# Substitutions in a nanobody directed at an Oceanotoga ABC transporter ATP-binding protein

A site that mixes exposed hydrocarbon with charged side chains and open backbone poses a chemical problem: a binder must cover the nonpolar surface while compensating any polar group it takes out of water. The ABC transport system ATP-binding protein/lipoprotein-releasing system ATP-binding protein from Oceanotoga presented such a site to a nanobody (VHH). All structures and binding outcomes here were computational estimates, and none was measured.

Target sequence, possibly a single domain: MMTETILKVKNLNFAYKKNIILKNINVHFQENQLYSIYGPSGSGKSTLLYLLGGLIKDKNKNIIKKDNLKVGFLFQTHNLIKELSIYENIKISQLIKNEDDDEKIYELLKEMGIYHIKNNYPDQISGGEAQRVSFIRTLIADTKIILCDEPTASLDTKNKEIIYNIISQYKKNKLIIIATHDENVKKYSDKTFNLIDGNLEEGG

Starting nanobody: QVQLQESGGGLVQAGGSLRLSCAASGNTFSLDAMGWYRQAPGKEREFVAGIRDTTTRYADSVKGRFTISRDNAKNTVYLQMNSLKPEDTAVYYCAAVEGITLKTYWGQGTQVTVSS

Predicted complex (target, then binder):
């Protein structure tokens, strides 16, 4: 099953003034893949992800994205709206749709084992449930490139494995990249890179 | 940081019309979609209408009566509300959603009261 390269990085360097963060990064990311970028805190993982996702401007145009595909983020801390139910938190992501997607929302909630909380509010659910809701929001927003910045760092071991397993099941027709210092991500990754002192290297 | 300011609410008789405005200010370049929610006394906040580029979406209860539009030059979204009913009485909130992060901003709300 041949996959297509949808995100290319060529000779990417990045620094905050004198503090060099990323050093001559070259990498191709393909569709239908779950990649991980493994490294310690402060290695530049979030900086790389934010450049790939457009949260930090790629001034020299070292990053080439196929067909202007939509990017979405899953962060360590969820940004759910306390005044809205879980259902409405997901539905607000559908502001970009011209069709009724209620059936898709219910389907995803069931697939992720959280249909029973759809009428709850963010202060009534667990952190693991909240991360599943946040992931559903990225899927509903029709994103094709999903960038996860330490998506499990605030979760216990059981919920970390649940989240990794769920994310891995949705890589079809998508690019998913998880940046983390958690070695357990490797079990769920099609390919792992190590980011060490600003250098991106293939892992095992 | 994005700030949203609603205007145009007020008291109107049933069958009447009202036009709400929501001006966005601050770092608005990241906003992808804007929309309207409402909250009636004793009820939960509910979706009314949304817009992204030229694509619009409406709650079933307002289809055919309300029209959402956007003026990108002014960073302002509008809700034209026709054939108003007493059940449309609510505080109307403007919402804006960032396309990449899905961060959502809210306005302070504007009161719409429809008398019978």

Numbering is sequential along each chain and follows no antibody scheme. Every substitution was made in the nanobody, and each mutant was compared with the parent sequence, meaning the best design up to that point.

## CDR1 and CDR2 near target K70 and I96

R52→N replaced a CDR2 arginine that lay against target I96 and close to the like charge of target K70. The mutant ranked far better and became the parent sequence. The asparagine formed a hydrogen bond to the backbone of target I96, so the gain probably reflected both relief of charge repulsion and a well-placed short amide.

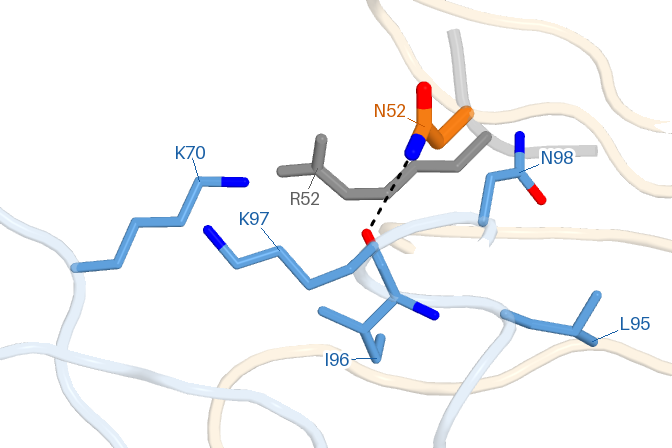
R52→N near target K70, I96 and N98, with the old side chain gray, the new one orange and target residues blue. Only one of the repeated predictions is pictured each time, with dashes for its possible hydrogen bonds; only those that persist from model to model count as bonds in the text.

D32→E lengthened a CDR1 side chain that formed a salt bridge with target K70. The ranking was essentially unchanged, and the parent sequence was kept. Glutamate preserved the bridge and reached target I96, but binder A33 lost its contact with that residue, which suggested an even trade.

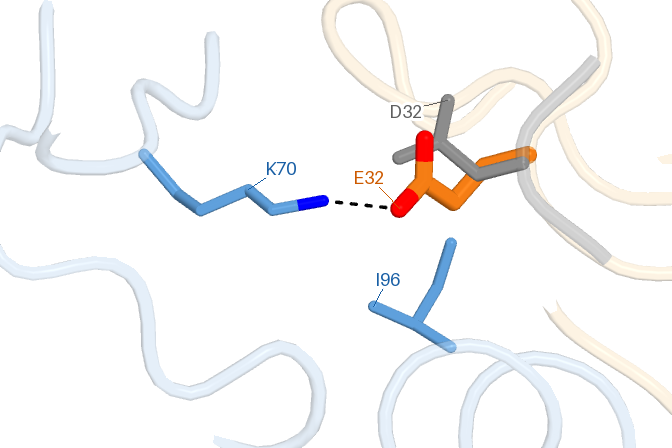
D32→E beside target K70 and I96.

## CDR3 at target R137 and CDR2 along the N98 loop

N52→L + T101→M + L102→F altered two loops. Binder N52 had bonded to the backbone of target I96, and binder T101 had rested on target F75. Binder L102 had contacted target R137 and T138, with a backbone hydrogen bond to the arginine. The calculation strongly disfavored the combination, which was dropped. No reliable binding arrangement emerged. Loss of the amide or added bulk in CDR3 could have been responsible, but their effects were not separable.

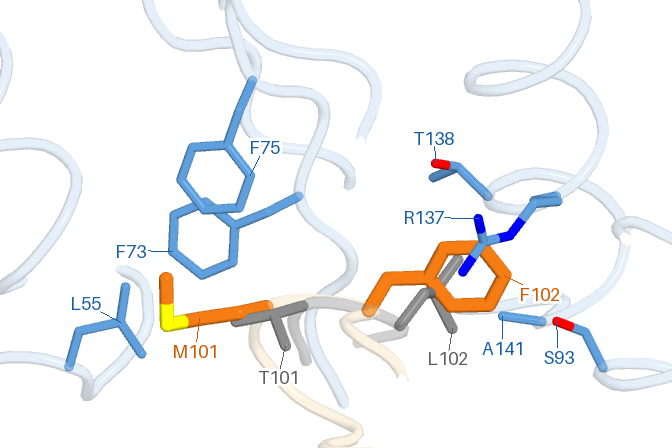
L102→F and T101→M among target L55, F75, R137 and T138.

D32→E + T55→G + R57→N changed the partner of target K70 along with two CDR2 residues. Binder T55 had hydrogen-bonded to target N98, while binder R57 had stretched along target N98, E99 and D100, bonding to the backbone of the first two. This mutant outperformed the parent sequence in silico by a wide margin, and all three substitutions were carried forward.

Binder G55 and N57 each retained a hydrogen bond with target N98, and binder N52 gained one. Binder E32 kept the salt bridge and touched target I96. Because D32→E alone had been neutral, the smaller CDR2 residues probably helped the loop settle around target N98, although neither could be credited individually.

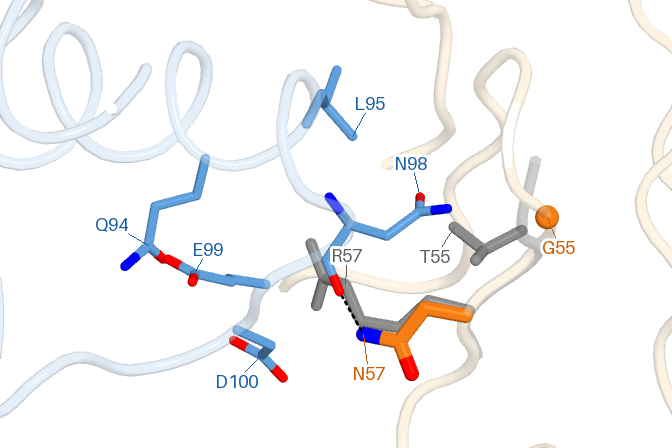
R57→N and T55→G beside target N98, E99 and D100.

In G50→I + N52→K + Y105→M, the original glycine had only grazed target L95 and N98, the asparagine had bonded to target I96 and N98, and the tyrosine had brushed target I81. The set was computed to be highly unfavorable and was not kept. Binder I50 reached target L95 and binder K52 still bonded to target N98, but the nanobody shifted and lost its salt bridge to target K70. Crowding at position 50 and the return of positive charge at 52 were both plausible causes.

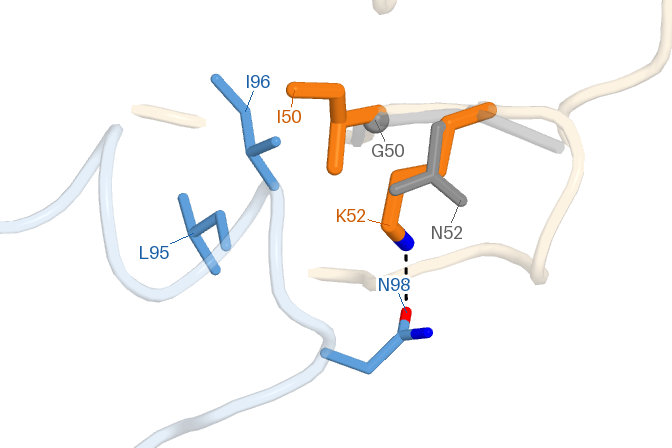
N52→K and G50→I near target L95, I96 and N98, with the earlier binder overlaid on the mutant's pose.

G55→Q added a side chain to a residue that bonded to target N98 through its backbone. It ranked worse, so glycine stayed. Glutamine kept that bond and leaned against target N98, but the bond from binder N52 to the same residue disappeared. A side chain here may have disturbed the neighboring polar contacts.

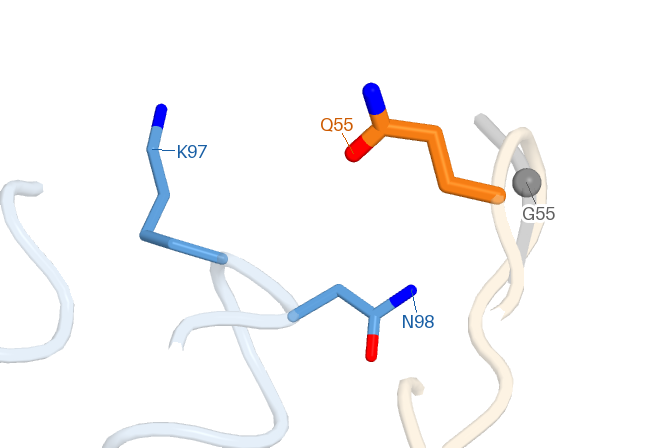
G55→Q next to target K97 and N98.

E32→Y + G50→N + T56→L replaced the glutamate that engaged target K70 and I96, the glycine near target L95 and N98, and a threonine in marginal contact with target N98. The mutant underperformed severely in silico and was discarded. It could not be placed on the target with confidence. Removing the acid and filling the space at position 50 were possible reasons, though neither was isolated here.

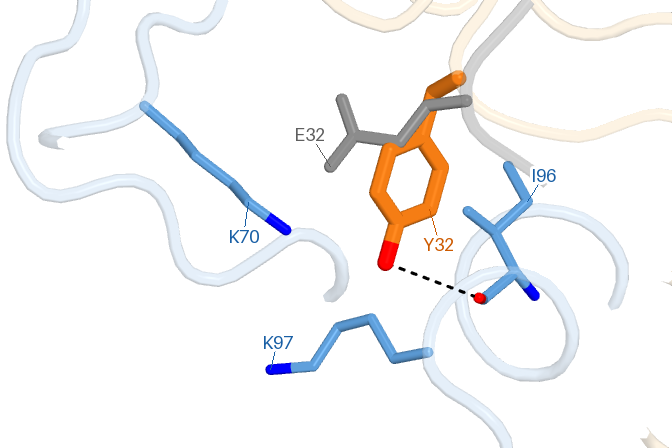
E32→Y with target K70, I96 and K97.

## CDR3 against the helices bearing target I92 and R137

T104→D put a charge in place of a threonine that touched target I92 and hydrogen-bonded to target R137. It was predicted to destabilize the complex and was not adopted. Aspartate kept the first contact and formed a salt bridge with target R137, so the contacts alone did not explain the result. Stripping water from a carboxylate beside nonpolar residues may have cost more than the ion pair returned.

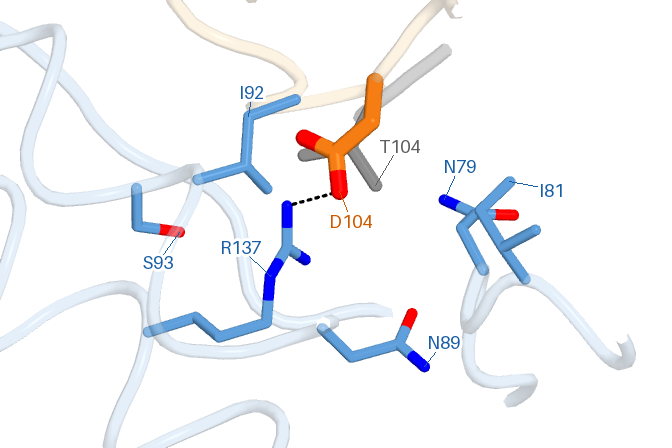
T104→D among target I81, I92 and R137.

L102→Y enlarged a leucine that sat against target G72, T138 and A141 and bonded through its backbone to target R137. This mutant ranked far worse, and leucine was retained. Tyrosine lay against target I96 and R137 instead, without the backbone bond, and binder Y37 lost target I92 and L95. The ring was probably too large for the leucine's recess and displaced the nanobody.

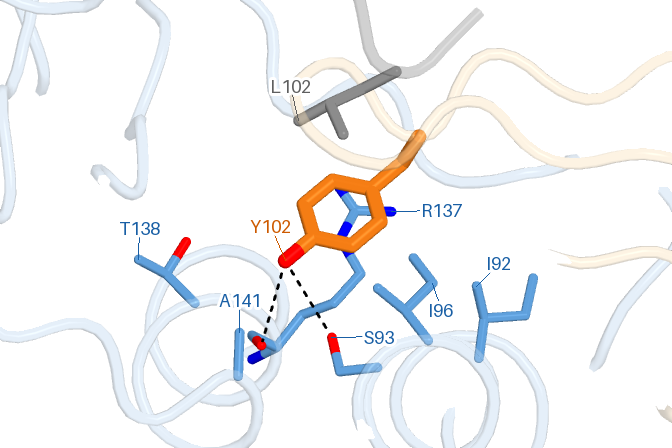
L102→Y near target I96, R137, T138 and A141, with the earlier binder overlaid on the mutant's pose.

T104→I exchanged the threonine at target I92 and R137 for a larger, nonpolar residue. The calculation heavily disfavored it, leaving the parent sequence in place. Isoleucine touched target I81, N89, I92 and R137, but the hydrogen bond was gone and binder L102 lost contact with target G72. The extra contacts may therefore have reflected crowding.

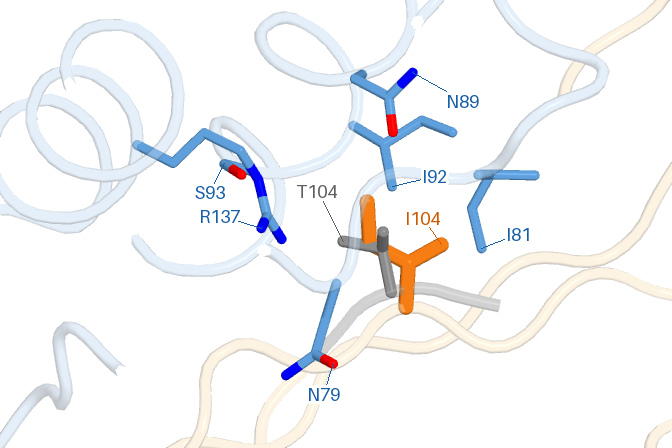
T104→I among target I81, N89, I92 and R137.

T56→E + V97→R + I100→W involved one peripheral residue, which skimmed target N98, and two well-engaged ones. Binder V97 had covered target I92, L95 and I96, and binder I100 had contacted target G53, L55 and F73 while pairing backbones with the last. Large destabilization was predicted, and the set was rejected. No dependable pose was obtained. A charge on the nonpolar helix face or an oversized ring beside target F73 could each have contributed.

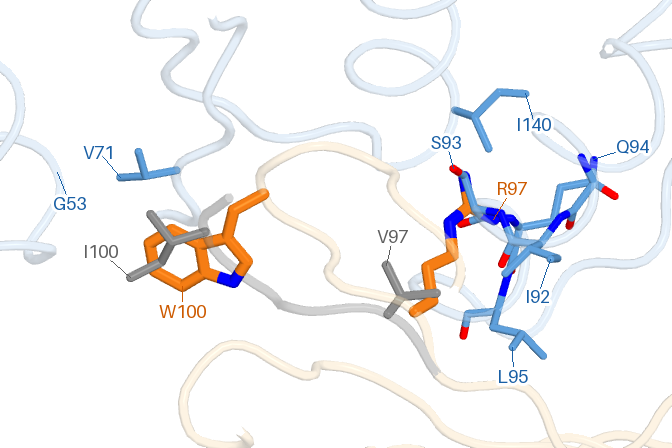
I100→W and V97→R near target G53, I92 and L95, with the mutant overlaid on the earlier design's pose.

T104→A trimmed the threonine that contacted target I92 and bonded to target R137. The mutant ranked better and became the parent sequence. Alanine made only glancing contact with target N79, I81, I92 and R137, while binder F29 gained contact with target L55. Taken with the aspartate and isoleucine results, this suggested that a small, uncharged residue mattered more here than a bond to the arginine.

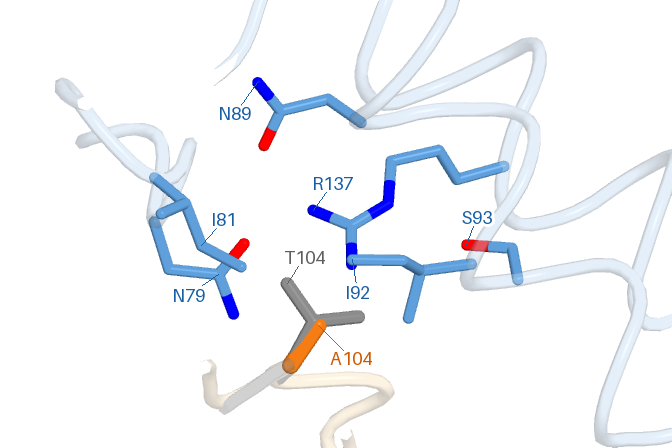
T104→A among target N79, I81, I92 and R137.

## The patch around target L55 and F75

T101→V swapped a hydroxyl for a methyl group on a residue lying against target L55 and F75. The substitution was computed to be unfavorable and was left out. Valine kept both contacts, but binder I100 lost its backbone bond to target F73, and binder F29 left target L55. Threonine may have supported the loop conformation needed for that backbone pairing.

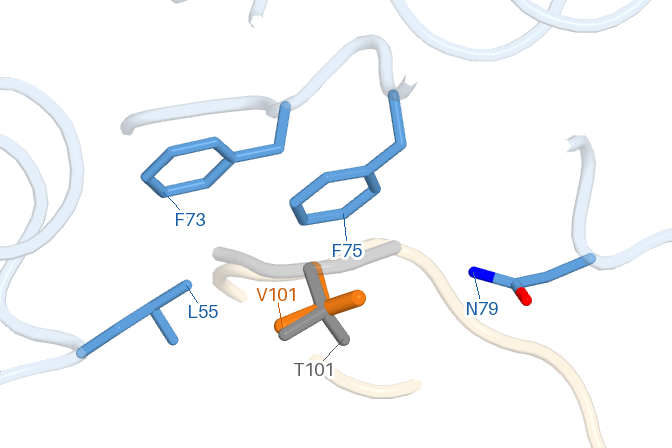
T101→V beside target L55, F73 and F75.

## The helix face from target I92 to I96

G50→Y placed an aromatic ring where glycine had scarcely reached target L95 and N98. It underperformed greatly in silico and was not retained. Tyrosine contacted target L95 and I96 and hydrogen-bonded to target L95 and N98, yet binder F29, E32 and A33 all lost interactions. Bulk at position 50 seemed to push CDR1 out of place, consistent with the poor ranking of both combinations that had replaced this glycine.

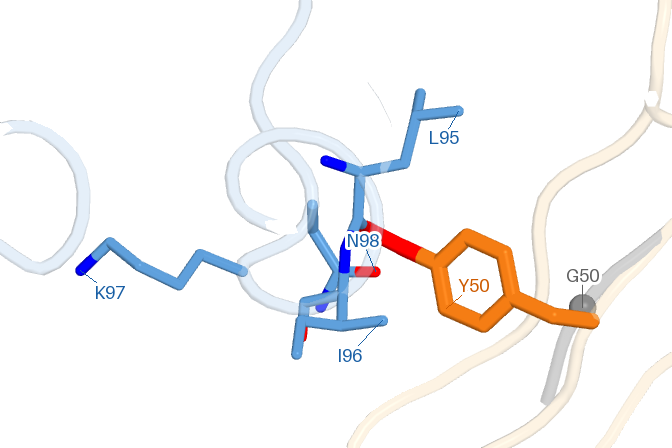
G50→Y near target L95, I96 and N98, with the earlier binder overlaid on the mutant's pose.

E32→D shortened the acid that bridged to target K70 and touched target I96. The calculation was largely indifferent, and glutamate remained. Aspartate made little contact with either residue, while binder A33 regained target I96. This particular salt bridge apparently contributed little net benefit.

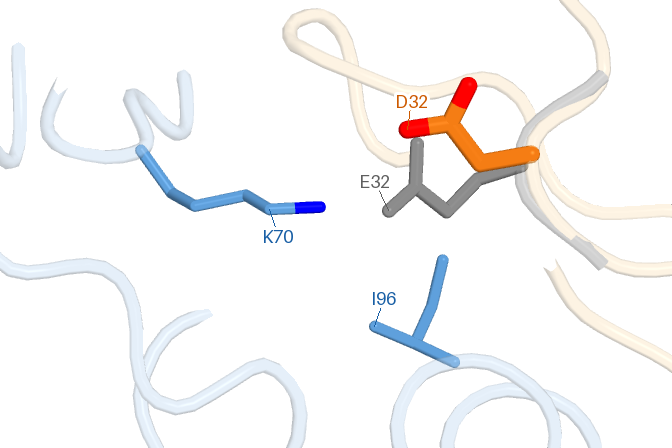
E32→D beside target K70 and I96.

A95→M extended a small CDR3 residue that rested on target I92. It was disfavored by the calculation, and alanine stayed. Methionine reached no additional target residue, while binder F29, A33 and Y37 lost contacts and the framework gained others at target E83, L84 and Y121. The longer side chain probably acted as a wedge that tilted the nanobody.

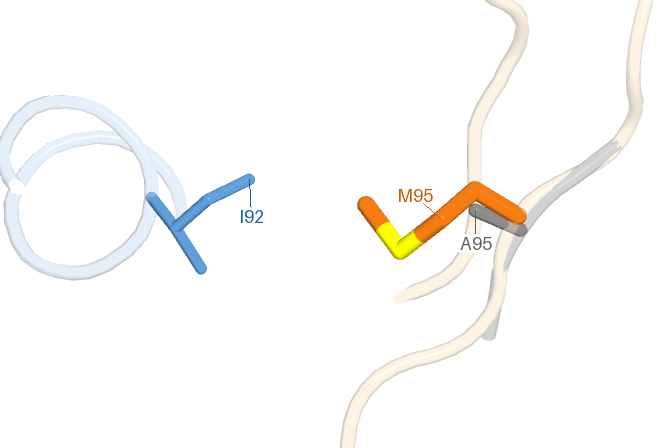
A95→M against target I92, with the earlier binder overlaid on the mutant's pose.

## The interface as a whole

The best design carried D32→E + R52→N + T55→G + R57→N + T104→A. It ranked far better than the starting nanobody, and its interface was predicted with confidence.

Final sequence: QVQLQESGGGLVQAGGSLRLSCAASGNTFSLEAMGWYRQAPGKEREFVAGINDTGTNYADSVKGRFTISRDNAKNTVYLQMNSLKPEDTAVYYCAAVEGITLKAYWGQGTQVTVSS

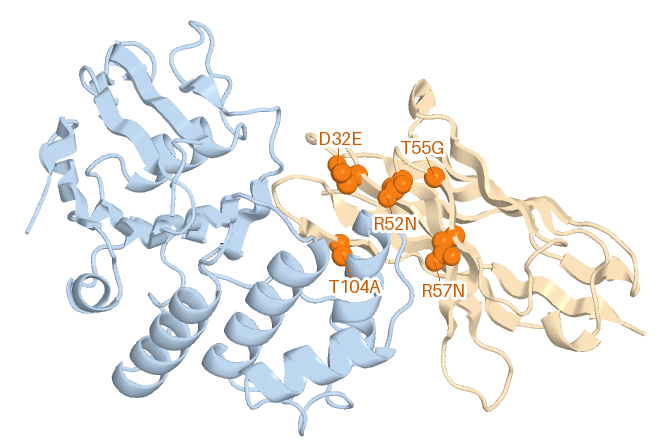
The final complex, with the target pale blue, the binder pale orange and side chains that differ from the start shown as orange spheres.

The predictions favored a nonpolar center in which binder Y37, A95, V97 and W106 covered target I92 and its neighbors. In CDR3, they favored keeping the aliphatic I100 and L102, with their backbone bonds to target F73 and R137, and a threonine between them. Around target N98, the preferred binder arrangement was short neutral amides at 52 and 57 with glycine at 55. Either acid served at binder position 32.

The calculations argued against positive charge at binder position 52, bulk at 50, 95 and 104, a carboxylate at 104 and an aromatic ring at 102. Larger side chains often added local contacts at the expense of others, so the best predicted binding came from keeping the tight positions small.